# Reading a minibinder interface on anthranilate synthase

The target is anthranilate synthase component 2 from Actinomycetes, or possibly one domain of it. Its binding site consists mostly of loops, with help from nearby strands and helices, and mixes hydrophobic side chains with exposed backbone groups.

Target sequence: MTHVVLIDNHDSFVYNLVDAFAVAGYKCTVFRNTVPVETILAANPDLICLSPGPGYPADAGNMMALIERTLGQIPLLGICLGYQALIEYHGGKVEPCGPVHGTTDNMILTDAGVQSPVFAGLATDVEPDHPEIPGRKVPIGRYHSLGCVVAPDGIESLGTCSSEIGDVIMAARTTDGKAIGLQFHPESVLSPTGPVILSRCVEQLLAN

The starting binder has 75 residues in three helices: GEERARRLQELRDQLQILTYQVMAILNSIRDPESPEWLKAMRYYEIQYDAVGMGVEELERVLALVRAYYDAYVAQ

This is the structural model for those sequences.
């Protein structure tokens, strides 16, 4: 049975992610981000999910050390704070971008996002008379005050939303395919296709 | 019954939205030792007490956190 380890960054709804993994047929073990990296690795994860949470990535317990030990070896899925940790690990800048305090917004897929199986069929702007032309607008739930507008080396943007500081990257992958990050909350009721996106992220990561 | 279960789910959905809104506030505050951060964290953590609450208790919790949120964004 596939074993997902979920790192809880003080996320008030971490068990919604646990339930989503259980429905998908995965065994899920939750550790707080203060648990030693060696204890996490001893659980033999097939995939590690890094949860949302308050604060900045560098202040989230052992999360950055865990990324250093596992990136490129164990698939990583980062959500909100966890996504920001992947960005900062690669030398990207996570900075104030004008707060978005909960709304469904259209993420605009990049060319890479259009080609990604994660978002296949989820865009809402496909013309009925021209279904061969892919859409780019995917509705997602935004709750964030920090963002990244310039993908660092090793990170490929899959989609963006506008902000006060430019186009904030909302979905990204590492160029080796070993990690995916989502700035939005696929587990939120404000992300209509969020459960599909989450499941496909896991499937893509496990297939590598 | 079905009416109470539906209402409970509506309140849980509202709490999820509002709690993530408070998380966004926490992430906008630079100093985690500041009175502003500590106050926001108390409202963020109130949802842990909400686990297992019924309709009436959830309505009270939502009212408290929404009042905090509305006051924060109005400034």
């Amino acid at each position: 049975m596939t074993h997902v380890v979920l790192i809880d960054n003080h996320d008030s709804f971490v068990y919604n992610l646990v339930d989503a993994f259980a429905v998908a047929g995965y065994k899920c073990t939750v550790f707080r981000n203060t648990v030693p990296v060696e204890t996490i690795l001893a659980a033999n994860p097939d995939l590690i999910c890094l949860s949302p949470g308050p604060g900045y990535p560098a202040d989230a317990g052992n999360m950055m050390a865990l990324i250093e030990r596992t990136l490129g070896q164990i698939p990583l899925l980062g959500i909100c704070l966890g996504y920001q940790a992947l960005i900062e690990y690669h030398g990207g800048k996570v900075e104030p971008c004008g707060p978005v305090h909960g709304t469904t917004d259209n993420m605009i897929l990049t060319d890479a996002g259009v080609q990604s199986p994660v978002f296949a069929g989820l865009a809402t702007d496909v013309e009925p008379d021209h279904p061969e032309i892919p859409g780019r607008k995917v509705p997602i739930g935004r709750y964030h005050s920090l963002g990244c507008v310039v993908a660092p080396d090793g990170i490929e943007s899959l989609g963006t939303c506008s902000s006060e500081i430019g186009d904030v990257i909302m979905a990204a992958r590492t160029t080796d395919g070993k990690a995916i990050g989502l700035q939005f909350h696929p587990e939120s009721v404000l992300s209509p296709t969020g459960p599909v996106i989450l499941s496909r992220c896991v499937e893509q990561l496990l297939a590598n | 019954g079905e009416e109470r279960a539906r209402r409970l789910q509506e309140l849980r959905d509202q709490l999820q939205i509002l709690t993530y809104q408070v998380m966004a506030i926490l992430n906008s505050i630079r100093d985690p030792e500041s009175p502003e951060w500590l106050k926001a964290m108390r409202y963020y953590e109130i949802q842990y007490d909400a686990v297992g609450m019924g309709v009436e208790e959830l309505e009270r919790v939502l009212a408290l956190v929404r009042a905090y949120y509305d006051a924060y964004v109005a400034q």

Every structure and outcome here comes from computation, and none has been measured in an experiment.

The binder's first helix supplies most of the interface, running from target Phe13 and Val189 past Tyr143 to the loop around Pro54. Its second helix covers target His10 and Ser12, and its third touches His101. Each mutant is built on the running best, initially the starting design, and compared with it.

## 1. A24L and Y44N

Computed binding goes down with A24L and Y44N. Originally, binder Ala24 sits against target His144 and hydrogen-bonds through its backbone to Ser145, while binder Tyr44 lies against His10, Ser12 and Pro54. Leucine may crowd the first spot and asparagine underfill the second, but the mutant cannot be placed reliably on the target.

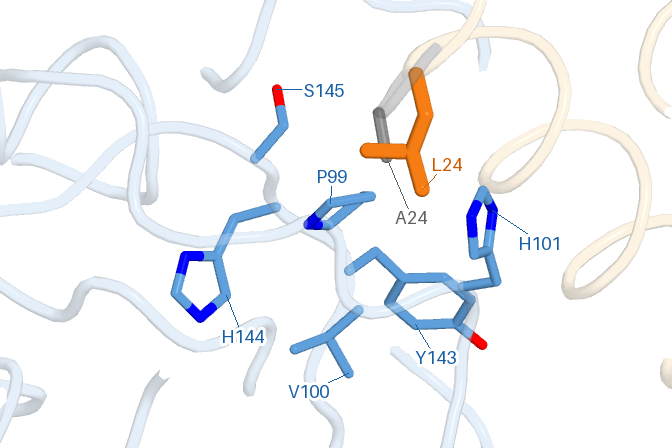
A24L near target Tyr143, His144 and Ser145, with the old side chain gray, the new one orange and target residues blue. These views use one predicted model apiece and draw its polar contacts as dashes; some don't hold up in repeat predictions, and the text doesn't count them.

## 2. Y44I and Y48F

Y44I with Y48F makes a far poorer predicted binder. Both second-helix tyrosines contact target His10 and Ser12, and Tyr44 hydrogen-bonds to their backbone. The new arrangement is uncertain, though removing both hydroxyls and one ring plausibly loosens the hold on this loop.

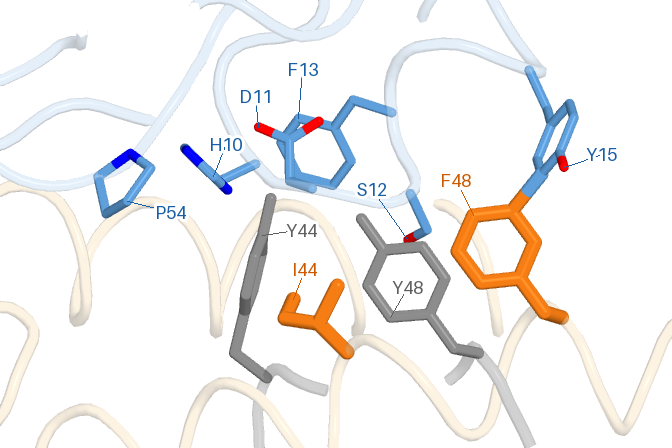
Y44I and Y48F beside target His10, Ser12 and Pro54.

## 3. Q16H, A24Y and E45H

Together, Q16H, A24Y and E45H sharply reduce predicted binding. In the running best, binder Gln16 hydrogen-bonds to the backbone of target Glu187 and Val189, and binder Glu45 to His10. Histidines may not reproduce that geometry, and tyrosine may be too large for position 24. There is no dependable structure to check either idea.

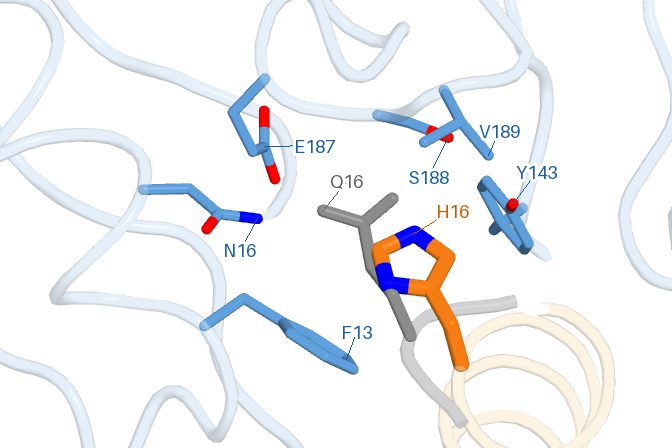
Q16H among target Phe13, Glu187 and Val189.

## 4. A24S and E45L

The mutant carrying A24S and E45L scores below the running best, and its contacts are unresolved. Leucine cannot make the hydrogen bond that Glu45 offers target His10, while serine adds a polar group where alanine meets target His144. Either could be costly.

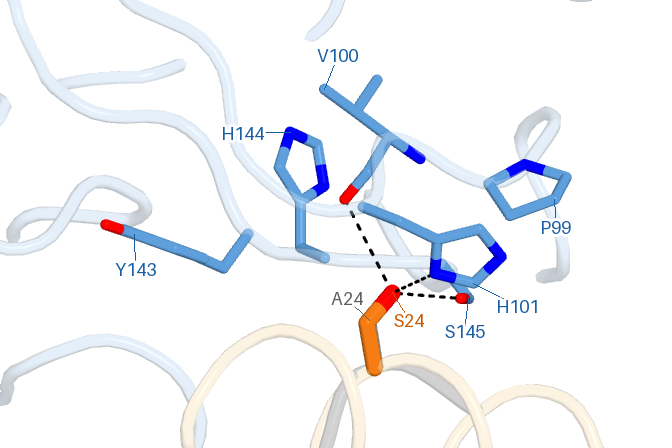
A24S next to target His144 and Ser145.

## 5. Y20I, Y44H and Q47Y

Y20I, Y44H and Q47Y are predicted to be strongly deleterious as a set. Binder Tyr20 normally rests against target Tyr143 and His185 and hydrogen-bonds to Asp11 and Glu187, whereas Gln47 only grazes target Ser12 and Phe13. Replacing the well-connected Tyr20 and Tyr44 seems the likelier problem, although no reliable complex emerges.

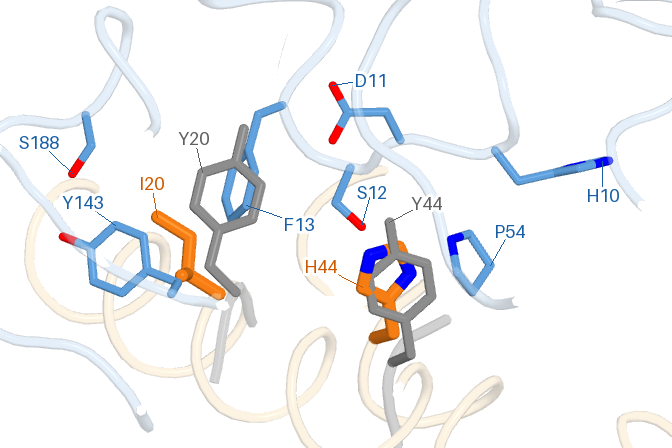
Y20I and Y44H with target His10, Asp11, Pro54 and Tyr143.

## 6. D13M, T19M and R30W

Predicted binding is reduced by D13M, T19M and R30W. Before the change, binder Asp13 touches target Val189, Thr19 meets Phe13, and Arg30, in a loop, brushes Tyr56. Larger hydrophobic groups might seem suited to these partners, so the old contacts do not explain the result, and the new ones are uncertain.

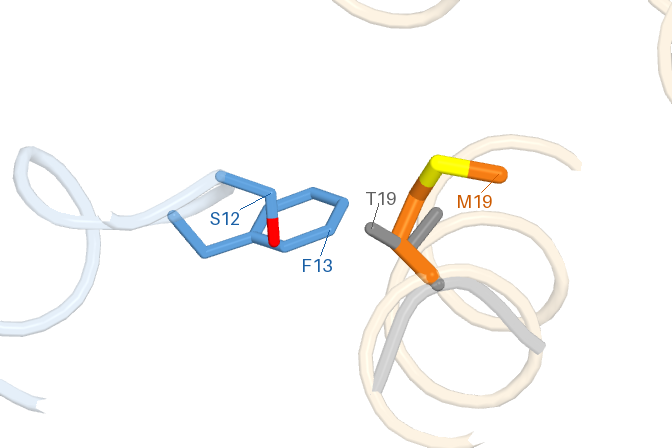
T19M beside target Ser12 and Phe13.

## 7. Q16H and Y44R

Computed binding drops steeply with Q16H and Y44R, leaving the binder's position in doubt. Both original residues hydrogen-bond to target backbone. Such bonds demand a particular reach and angle, which a compact histidine and a flexible, charged arginine may fail to supply.

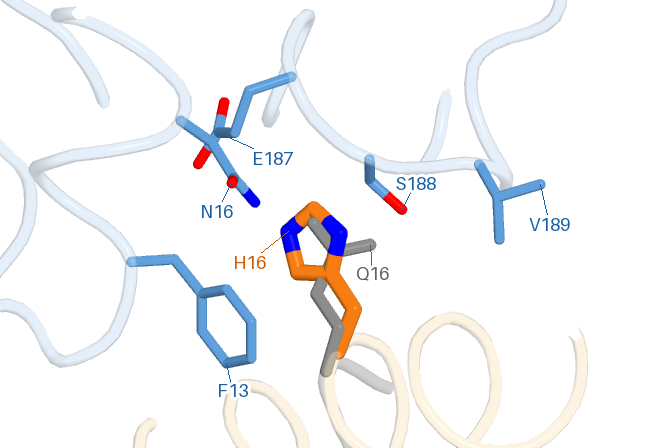
Q16H near target Phe13, Glu187, Ser188 and Val189.

## 8. Y20F and R30F

With Y20F and R30F, the design scores far below the running best and has no trustworthy placement. Phenylalanine keeps the ring of binder Tyr20 but lacks the hydroxyl that bonds to target Asp11 and Glu187. This suggests that the hydroxyl matters, though R30F could share the blame.

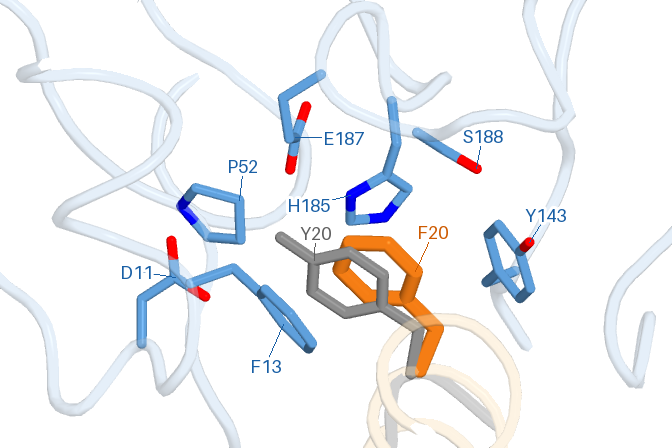
Y20F among target Asp11, Tyr143, His185 and Glu187.

## 9. Q16W and I17M

Q16W plus I17M gives a much poorer predicted binder. Binder Gln16 and Ile17 normally share one target loop, with the isoleucine against Val189 and Leu190. The mutant's contacts cannot be read, but tryptophan may be too bulky to replace the amide, and methionine may fit less snugly than isoleucine.

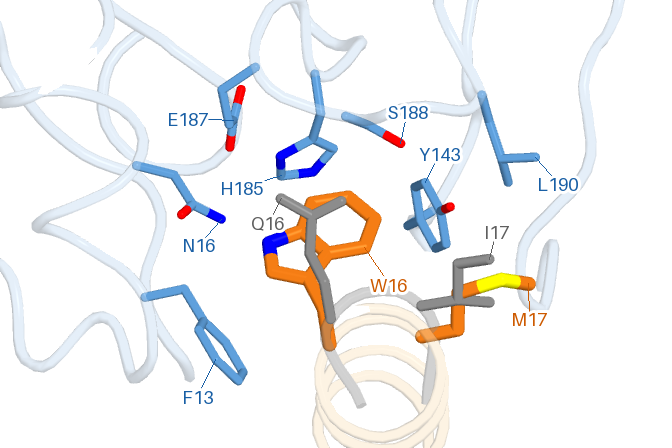
Q16W and I17M near target Phe13, Glu187 and Leu190.

## 10. I17S and Y20L

I17S and Y20L lower computed binding. Binder Ser17 hydrogen-bonds to target Tyr143 but gives up the contacts with Val189 and Leu190. Leu20 still meets target Tyr143 and His185, without tyrosine's hydrogen bonds. Binder Gln16 also loses its bond to Val189, and Tyr48 its contact with His10. The new bond apparently cannot repay these losses.

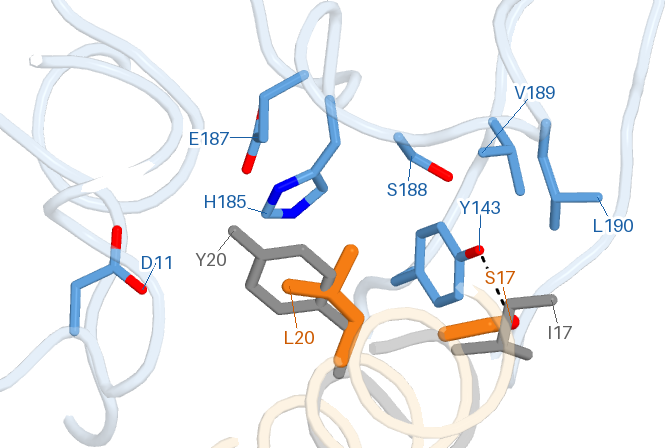
I17S and Y20L with target Tyr143, His185, Val189 and Leu190.

## 11. R12Q, M53A and V55I

Predicted binding is improved by R12Q, M53A and V55I, and all three pass into the running best. Binder Gln12 only skims target Phe13, while positions 53 and 55 have no lasting target contact before or after. Elsewhere, binder Arg30 settles against Tyr56 and Gln47 gains a hydrogen bond to Ser12. The benefit may be indirect, perhaps through how the helices sit together, and cannot be assigned to one substitution.

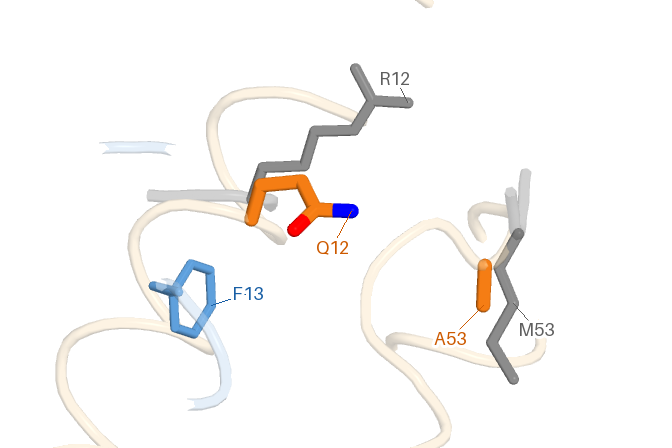
R12Q and M53A, shown with target Phe13.

## 12. L26I and E45H

L26I with E45H is predicted to be deleterious. Binder Ile26 still touches target Pro54, and His45 preserves the hydrogen bond to His10. However, binder Asn27 loses a bond to the backbone of target Gly53, and Gln47 its bond to Ser12. These knock-on changes may account for the decline.

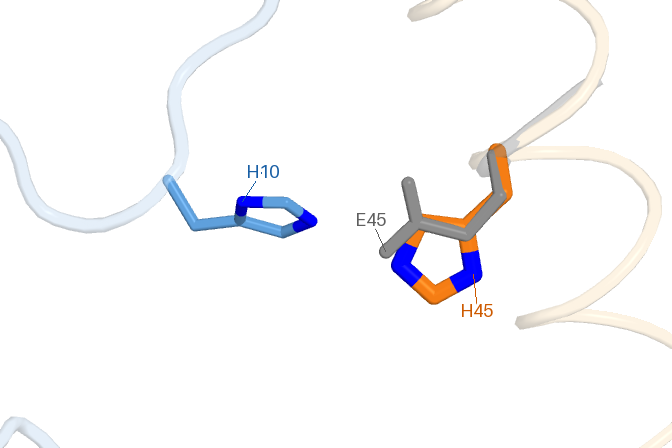
E45H beside target His10.

## 13. N27Q and K39E

Computed binding goes up with N27Q and K39E, and both are carried forward. Binder Asn27 hydrogen-bonds to the backbone of target Gly53 and Gly55. Glutamine, one methylene longer, keeps the Gly55 bond, adds one to Gln84 and reaches Leu146, while its backbone bonds to Tyr56. Binder Met23 gains contact with Asp11, although Gln16, Leu26 and Arg30 lose some packing.

The extra reach is the likeliest explanation, since position 39 makes no steady target contact, but the charge reversal there could contribute.

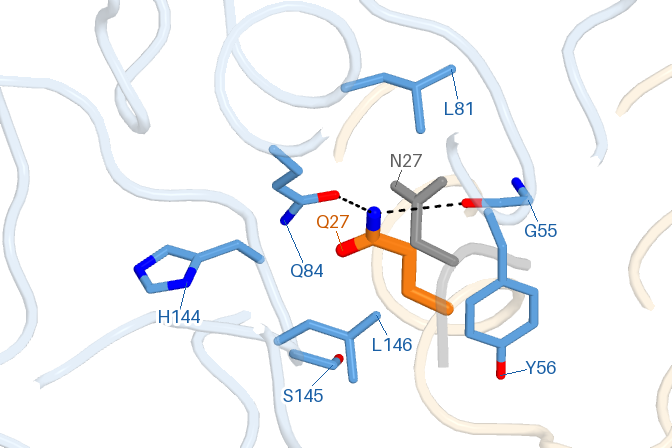
N27Q among target Gly55, Tyr56, Gln84 and Leu146.

## 14. Q12M, Q47F and Y69E

Q12M, Q47F and Y69E greatly reduce predicted binding. Binder Met12 now rests on target Phe13, but Phe47 forfeits the hydrogen bond to Ser12, and Glu69 loses tyrosine's contact with His101. Binder Met23 and Met41 also part from Pro54. These losses seem to outweigh the added packing, including that of binder Ala24 on Tyr143.

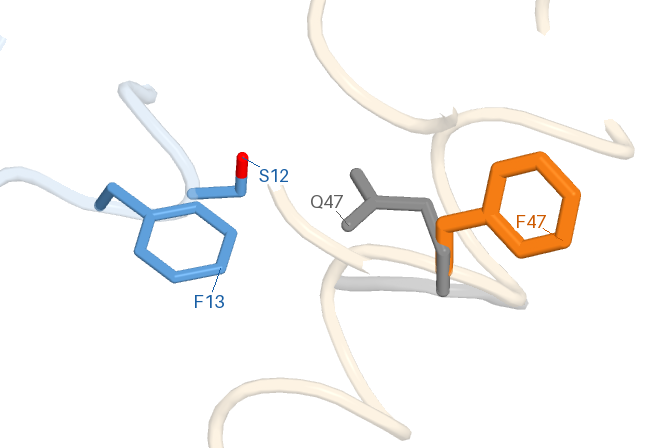
Q47F near target Ser12 and Phe13.

## 15. D13N, R30N and E45A

The combination of D13N, R30N and E45A scores below the running best. Binder Asn13 keeps its contact with target Val189, and Asn30 gains a hydrogen bond to Tyr56, but Ala45 no longer reaches His10. Losing that glutamate's hydrogen bond and packing is a plausible cause, even though binder Gln16 and Leu26 regain contacts.

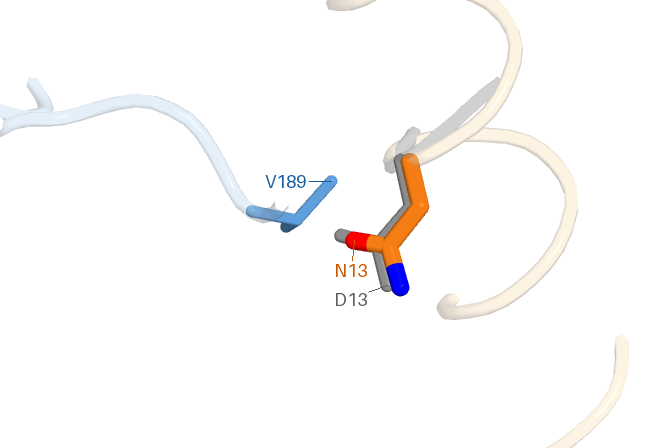
D13N next to target Val189.

## 16. D13W, Y20K and R30F

Computed binding falls a long way with D13W, Y20K and R30F. The binder shifts, and none of the new side chains holds a steady target contact. Binder Gln21, Met23 and Gln27 lose interactions too. Removing Tyr20 from its place against target Tyr143, His185 and Glu187 may unseat the helix, though the two added aromatics could also play a part.

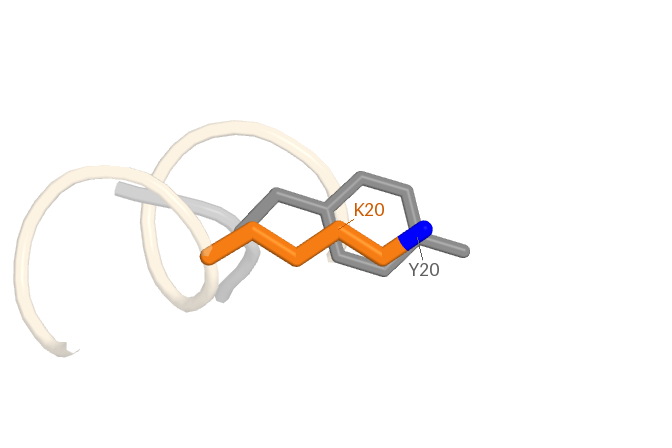
Y20K with the old binder overlaid on the new pose and no target residue near enough to draw.

## What this target wants from a binder

The overall best is mutant 13, a far better predicted binder than the start, with a confidently modelled interface. It carries R12Q, N27Q, K39E, M53A and V55I.

Final sequence: GEERARRLQELQDQLQILTYQVMAILQSIRDPESPEWLEAMRYYEIQYDAVGAGIEELERVLALVRAYYDAYVAQ

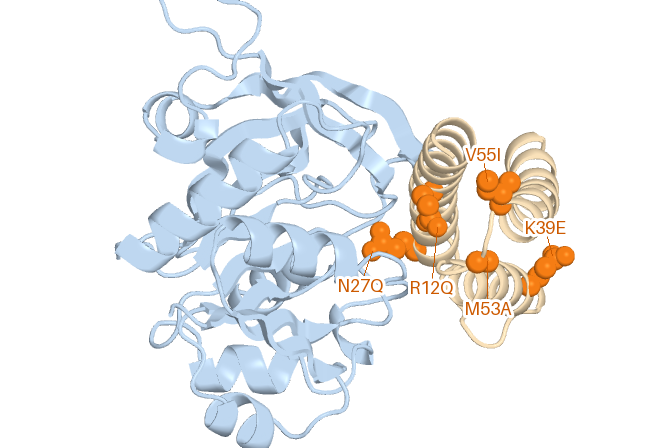
The final complex, with the target pale blue, the binder pale orange and side chains that differ from the start as orange spheres.

Because every mutant combines substitutions, preferences at single positions remain inferences. On the binder's first helix, the predictions favor side chains that both pack and hydrogen-bond: Gln16 at the backbone of target Glu187 and Val189, Tyr20 against Tyr143 and Glu187, and Gln27 reaching Gly55 and Gln84. They also favor a hydrophobic Ile17 against target Val189 and Leu190, and a small Ala24 beside His144.

On the second helix, they favor aromatic Tyr44 and Tyr48 with polar Glu45 and Gln47 around target His10 and Ser12. On the third, they favor keeping Tyr69 against target His101.

The changes to avoid, by these predictions, are replacing binder Tyr20 or Tyr44, enlarging Ala24, and trading well-placed hydrogen bonds for hydrophobic bulk.